# Substitutions in a minibinder against ribonuclease VapC

The target is ribonuclease VapC from Chloroflexales.

Target sequence: MRIYLDTCTLHRPLDDRTQLRIALEADAVLTLLTLCAQGTLTLVVSAVNAFETARNPRPQRALFVQAIMARAAEYIPLTDEIEARAQELERAGVKAIDALHWATAEAAGVDRFCTCDDRFYRKMKAVPGVTLKAVTPLELIQEVVPC

Starting binder: EEFDDEDEDEEDDEEFMDLAIYLIQNADDISDEDLSEALERLVDLAKSPENMDFLVAIVFFFFPNSEEAKELVRAYAPDNKSPISAIILEIVEQ

In silico complex, binder last:
């Protein structure tokens, strides 16, 4: 199973864990990353992740995500096809950076798009003609880890 | 004159994360001896299940070819009170 995480999801383990939801999501992301290291899952990262990480004002988060990306199995460059698809999604009401993430994951043919962003998650379920499956980290853990 | 003995958990959490990120930054260049020393210190600093979960994950992700590093965190993790840390280790070892 090939998975794509947006950038805010990749650095969730370094977020403020005093909130139960954030703590649970952080543990789910750590588990997913461990499964990627085992080869059970395949981590796909992108130029969009790199762009956001280069602009992150939090050095620990930036360094953590950079280190994850250096070990990811696949790196997807930004292409004209991805940009054109992102513009279609943007016209459908998807925020520009989210549209780039989604278009990249679509072009890569990943099995799951994993995000902690509830608003983005709901928007992608509402966009017609979308075949890529959006999941939260907790939903994805439930799919790949037997109860 | 009295001094309040403050709970040092926040200082240990900051020292833990600083050392963990340092280890991650140097993962390609660190010697086996320095890696072992850093991991022993991280285990000692890991006062919470959340920090132990983080430590387990970074070892398996960033040092996949170091069985010594994996064994060190495995030896600590069976004593861990976190159900999530125990689940993570069981998954990656099965």
């Amino acid at each position: 199973m090939r998975i794509y995480l947006d950038t805010c999801t990749l650095h969730r383990p370094l977020d403020d864990r005093t909130q139960l939801r954030i703590a649970l999501e952080a543990d789910a992301v750590l588990t997913l990353l461990t499964l990627c290291a085992q080869g059970t899952l395949t981590l796909v990262v992108s130029a969009v992740n790199a762009f956001e990480t280069a602009r992150n004002p939090r050095p620990q988060r930036a360094l953590f995500v950079q280190a994850i990306m250096a070990r990811a199995a696949e790196y997807i460059p930004l292409t004209d096809e991805i940009e054109a698809r992102a513009q279609e999604l943007e016209r459908a009401g998807v925020k520009a950076i989210d549209a780039l993430h989604w278009a990249t994951a679509e072009a890569a043919g990943v099995d799951r798009f994993c995000t902690c962003d509830d608003r983005f998650y709901r928007k992608m379920k509402a966009v017609p003609g979308v075949t890529l499956k959006a999941v939260t980290p907790l939903e994805l853990i439930q799919e790949v880890v037997p109860c | 004159e009295e001094f309040d003995d403050e709970d040092e958990d926040e200082e240990d959490d900051e020292e833990f994360m600083d050392l963990a990120i340092y280890l991650i930054q140097n993962a390609d260049d660190i010697s086996d001896e320095d890696l072992s020393e850093a991991l022993e210190r991280l285990v000692d600093l890991a006062k919470s299940p959340e920090n132990m979960d983080f430590l387990v994950a970074i070892v398996f992700f960033f040092f996949p070819n170091s069985e010594e590093a994996k064994e060190l965190v495995r030896a600590y993790a069976p004593d861990n009170k976190s159900p999530i840390s125990a689940i993570i280790l069981e998954i990656v070892e099965q």

All structures, and every gain, loss or lack of change described here, are computed rather than measured.

## Helices 1 and 3 of the binder

Q25R+F61L leaves predicted affinity essentially unchanged, so the starting design remains the reference. Binder Arg25 rests against target Leu63, as glutamine does. On helix 3, Leu61 keeps the phenylalanine's contacts with target Leu33 and Ile68 but no longer reaches Ala37 or Arg71. A smaller hydrophobic side chain appears tolerable here, at least alongside Arg25.

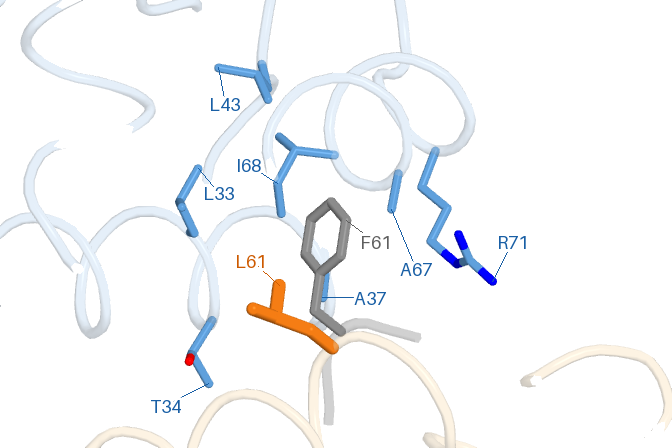
F61L near target Leu33, Ala37, Ile68 and Arg71, with the old side chain in gray, the new one in orange and target residues in blue. Each close-up shows one of several predicted models, with close polar atoms joined by dashes; the text follows the consensus of the predictions, so the two can differ.

Q25E+F54Y underperforms badly in silico and cannot be placed reliably on the target. In the reference, binder Phe54 lies against a nonpolar patch formed by target Pro13, Leu14, Leu30 and Phe64. A hydroxyl may be hard to accommodate there, but the new charge beside target Leu63 could also be responsible.

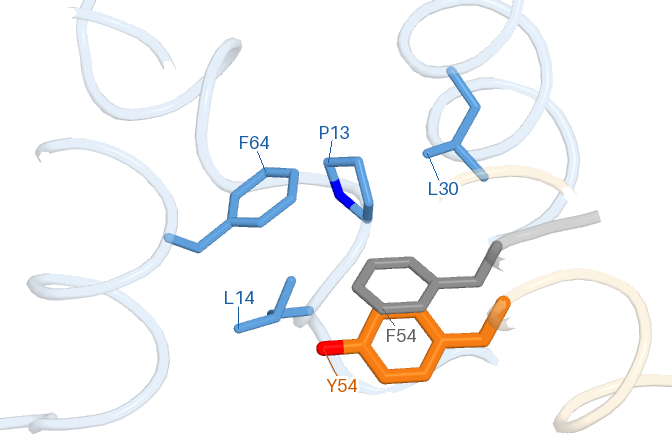
F54Y, overlaid on the reference pose, with target Pro13, Leu14, Leu30 and Phe64.

With I24M+F62D, predicted affinity falls sharply and the binding pose becomes uncertain. Binder Ile24 only grazes target Phe64 and Ala67, whereas Phe62 packs against Ala67, Ile68 and Arg71 and hydrogen-bonds to Arg71 through its backbone. Replacing that ring with a short, charged group is the likelier cause, although neither substitution is tested alone.

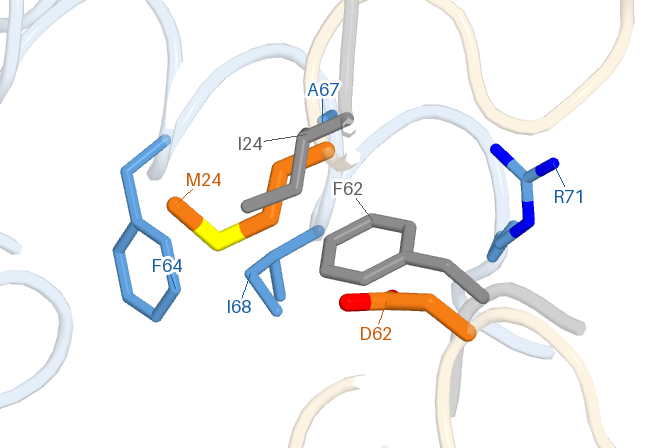
I24M+F62D, overlaid on the reference pose, with target Phe64, Ala67, Ile68 and Arg71.

The modelled interface deteriorates with A27I+I58L. Binder Ile27, in a loop, packs against target Arg71, which alanine scarcely reaches, but the salt bridge from neighbouring Asp28 to that arginine disappears. Leu58 gives up a marginal contact with target Phe64. New packing of binder Met17 on target Leu14 and binder Phe62 on target Phe64 apparently does not compensate.

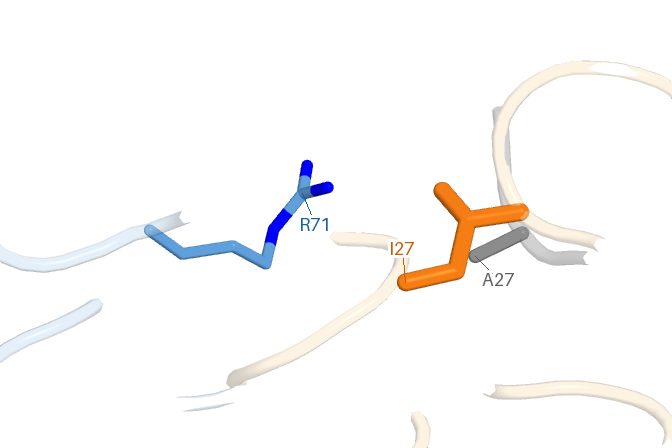
A27I beside target Arg71.

F54M decreases predicted affinity and yields no dependable pose. Methionine is hydrophobic but flexible, which suggests that the patch around target Leu30 and Phe64 prefers a rigid, nonpolar ring.

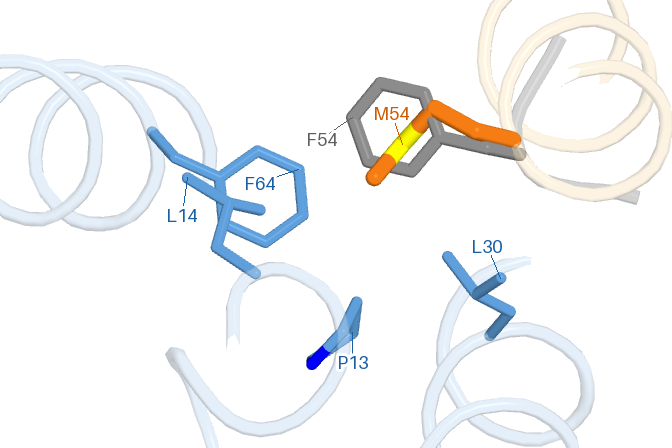
F54M with target Pro13, Leu14, Leu30 and Phe64.

## Around target Arg17 and Asp27

D18E+I84T outperforms the reference in silico and replaces it. On binder helix 5, Thr84 retains the isoleucine's packing against target Asp27 and adds a hydrogen bond to it. On helix 1, Glu18 loses the aspartate's hydrogen bond to target Gln60 and makes only glancing contact. A hydroxyl beside a carboxylate plausibly explains the gain, but its contribution is not isolated.

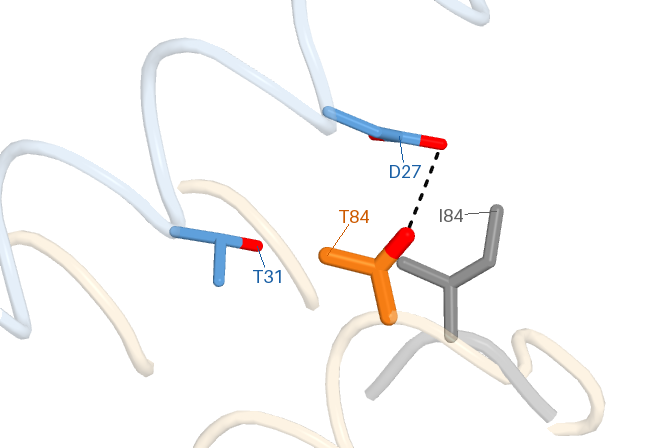
I84T with target Asp27 and Thr31.

Predicted affinity increases with D13E+I21L+E50F, and all three substitutions are carried forward. Binder Glu50 contacts only target Arg17, through packing and a backbone hydrogen bond, whereas Phe50 spreads across Pro13, Arg17, Ala26, Asp27 and Leu30. Binder Glu13 forms a salt bridge with Arg17 that the shorter aspartate does not, and Leu21 adds target Phe64 to its contacts with Gln60 and Leu63. Other packing shifts, with binder Met17 moving from target Gln60 to Leu14. Any of these changes could contribute.

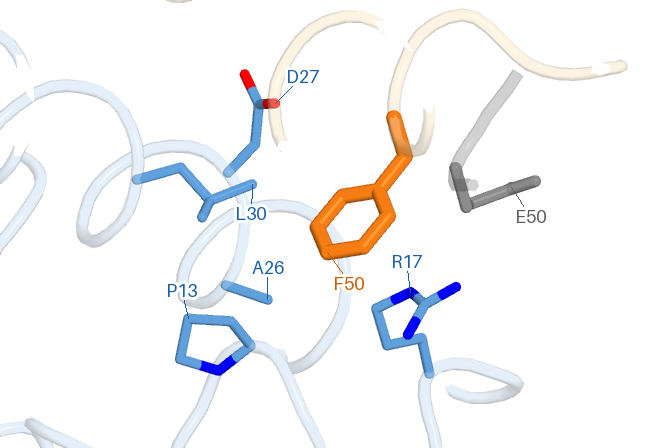
E50F with target Pro13, Arg17, Ala26, Asp27 and Leu30.

## Helix 3 along the target surface

The modelled interface deteriorates markedly with A27V+F60M+F61H. Binder Val27 makes no stable contact, and Met60 lies against target Gln38 where phenylalanine covers Thr34. His61 hydrogen-bonds to the backbone of target Leu33 and keeps most of the old packing, apart from Arg71. A polar ring may suit this largely hydrophobic site poorly, though the other substitutions may share the cost.

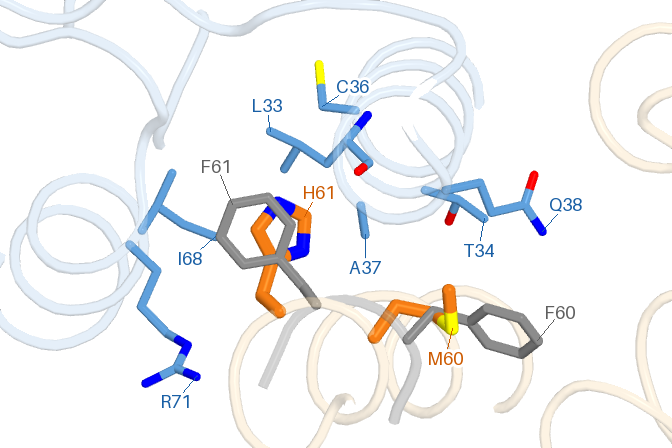
F60M+F61H with target Leu33, Thr34, Ala37, Gln38, Ile68 and Arg71.

F50K+N51Q causes a large decrease in predicted affinity. Binder Lys50 abandons the surface covered by phenylalanine and touches only target Ala23, while Gln51 loses a faint contact with target Arg17. Loss of the ring's broad packing probably matters most, and a positive charge near Arg17 may add to the penalty.

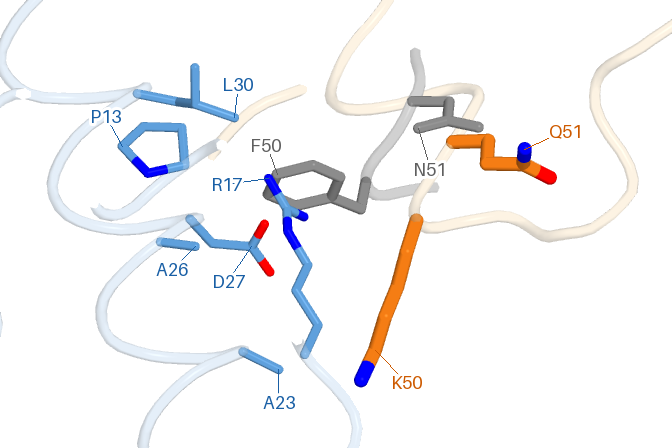
F50K+N51Q with target Pro13, Arg17, Ala23, Ala26, Asp27 and Leu30.

F50H+F61H also underperforms by a wide margin in silico. Binder His50 hydrogen-bonds to target Arg17 and the Pro13 backbone but no longer packs against Ala26, Asp27 or Leu30. His61 again bonds to the target Leu33 backbone and loses Arg71. The added hydrogen bonds seem a poor exchange for two larger, nonpolar rings, although the positions cannot be judged separately.

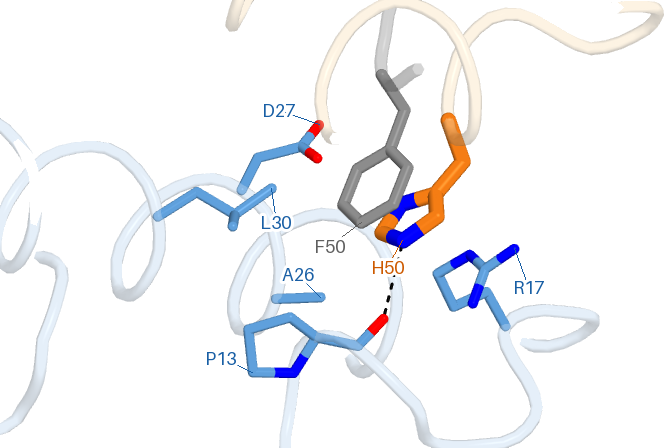
F50H with target Pro13, Arg17, Ala26, Asp27 and Leu30.

D53N has no appreciable effect on predicted affinity and is not retained. Binder Asp53 sits near the like charge of target Asp27, whereas asparagine is neutral and hydrogen-bonds to Asp27 and Thr31. The expected benefit may be offset by packing lost between binder Phe54 and target Pro13, and between binder Ile91 and target Leu35 and Gln38.

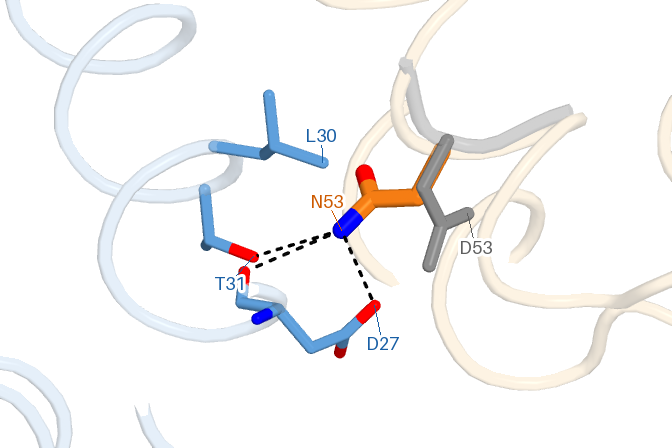
D53N with target Asp27, Leu30 and Thr31.

## Helices 5 and 1 on either side

The modelled interface improves with I91A, which becomes the reference. Binder Ile91 packs against target Thr34, Leu35 and Gln38, while Ala91 instead makes a backbone hydrogen bond to Gln38. Binder Leu21 gains target Leu14 and binder Phe61 gains target Leu43, although Phe54 loses target Pro13. The smaller side chain may let the binder settle more favourably.

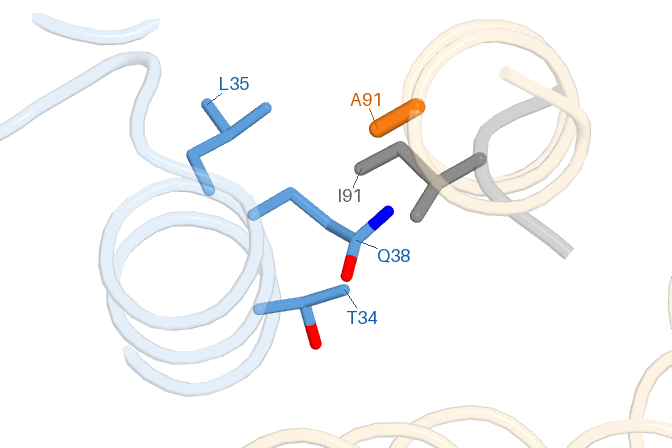
I91A with target Thr34, Leu35 and Gln38.

Predicted affinity drops steeply with Q25L. Leucine touches target Leu63 just as glutamine does, so the local contacts do not explain the result. Elsewhere, binder Leu21 loses target Phe64 and binder Phe61 loses target Leu43, hinting at a wider shift.

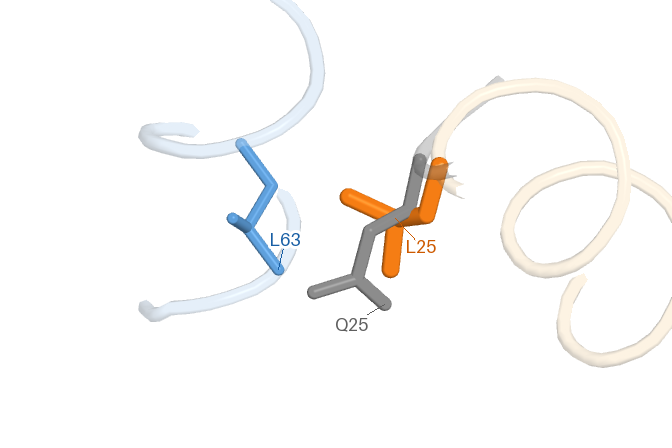
Q25L beside target Leu63.

## The target Pro13 region and the binder's periphery

F50Y+V56M outperforms the reference in silico, and both substitutions are kept. Binder Tyr50 preserves packing against target Arg17, Ala26, Asp27 and Leu30 and hydrogen-bonds to the Pro13 backbone. Met56 makes no stable contact, where valine brushes target Thr34. Binder Phe54 regains target Pro13, but binder Glu13 loses its salt bridge, among other shifts. Tyrosine may help by offering a hydrogen bond, as histidine does, without sacrificing coverage, though a role for Met56 cannot be excluded.

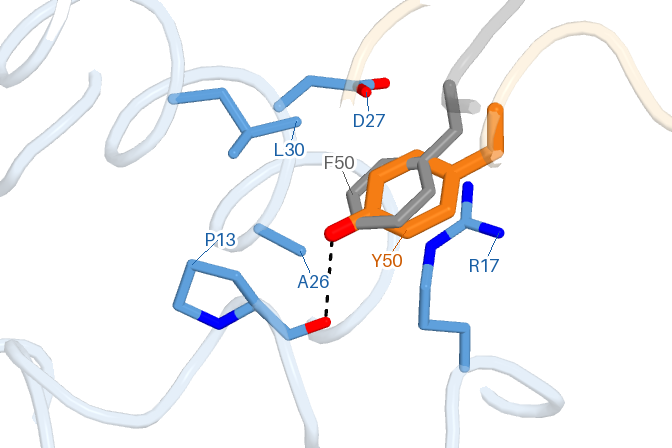
F50Y with target Pro13, Arg17, Ala26, Asp27 and Leu30.

D4G+N51L+P83V performs on a par with the reference in silico and is not adopted. None of these binder positions, in a loop, helix 3 and helix 5 respectively, contacts the target consistently before or after substitution.

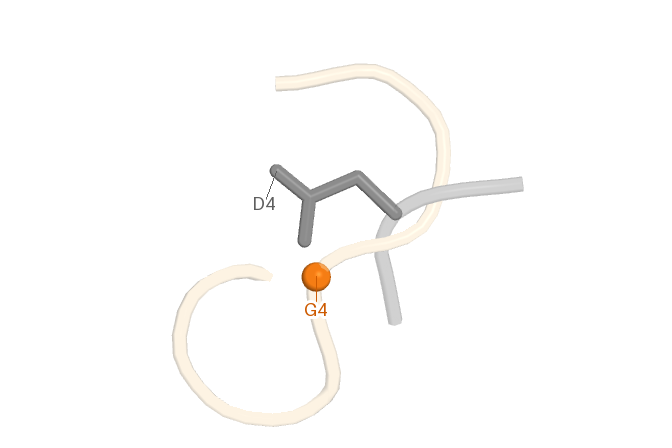
D4G, with no target residue close enough to be drawn.

With I24V, predicted affinity is about the same, and the reference stands. Binder Ile24 now packs against target Phe64 and Ala67, whereas the shorter valine only skims Leu63 and Ala67. Binder Met17 also loses target Gln60. These contacts appear to contribute little.

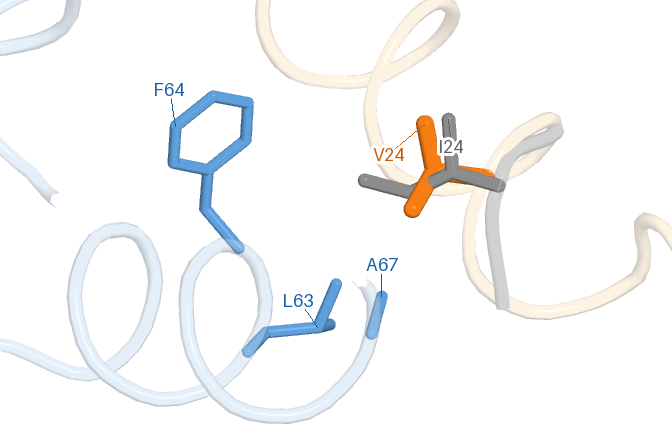
I24V with target Leu63, Phe64 and Ala67.

## The overall interface

The best design carries D13E+D18E+I21L+E50Y+V56M+I84T+I91A. It far outperforms the starting binder in silico, and its interface is modelled with confidence.

Final binder: EEFDDEDEDEEDEEEFMELALYLIQNADDISDEDLSEALERLVDLAKSPYNMDFLMAIVFFFFPNSEEAKELVRAYAPDNKSPTSAIILEAVEQ

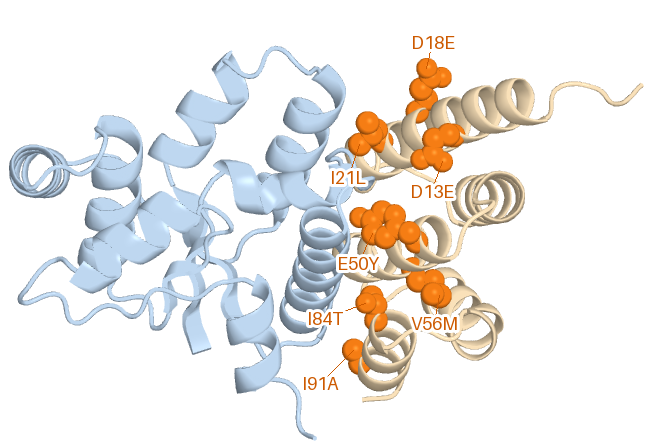
The final complex, with the target in pale blue, the binder in pale orange and side chains that differ from the start as orange spheres.

The predictions favour an interface built on the aromatic residues of binder helix 3. Position 50 does best with a large ring, Tyr or Phe, spanning target Arg17 to Leu30. Phe54 covers target Pro13, Leu14, Leu30 and Phe64, Phe60 lies on Thr34, and Phe61 and Phe62 meet Ile68 and Arg71. Position 61 also appears to accept leucine.

Around this core, the preferred design keeps binder Met17 and Leu21 against the target's Leu14, Gln60 and Phe64, Gln25 beside Leu63, and Asp28 paired with Arg71. On helix 5, a small residue is favoured at position 91, near target Gln38. Thr84 arrives in an improved variant, but its hydrogen bond is not evident in the final model.

The clearest substitutions to avoid are methionine at binder position 54 and leucine at 25. Variants that put charged or more polar groups at 54, 61 or 62, or lysine or histidine at 50, also fare poorly, though always in combination with other changes. The predictions favour added hydrogen bonds mainly where the aromatic packing is preserved.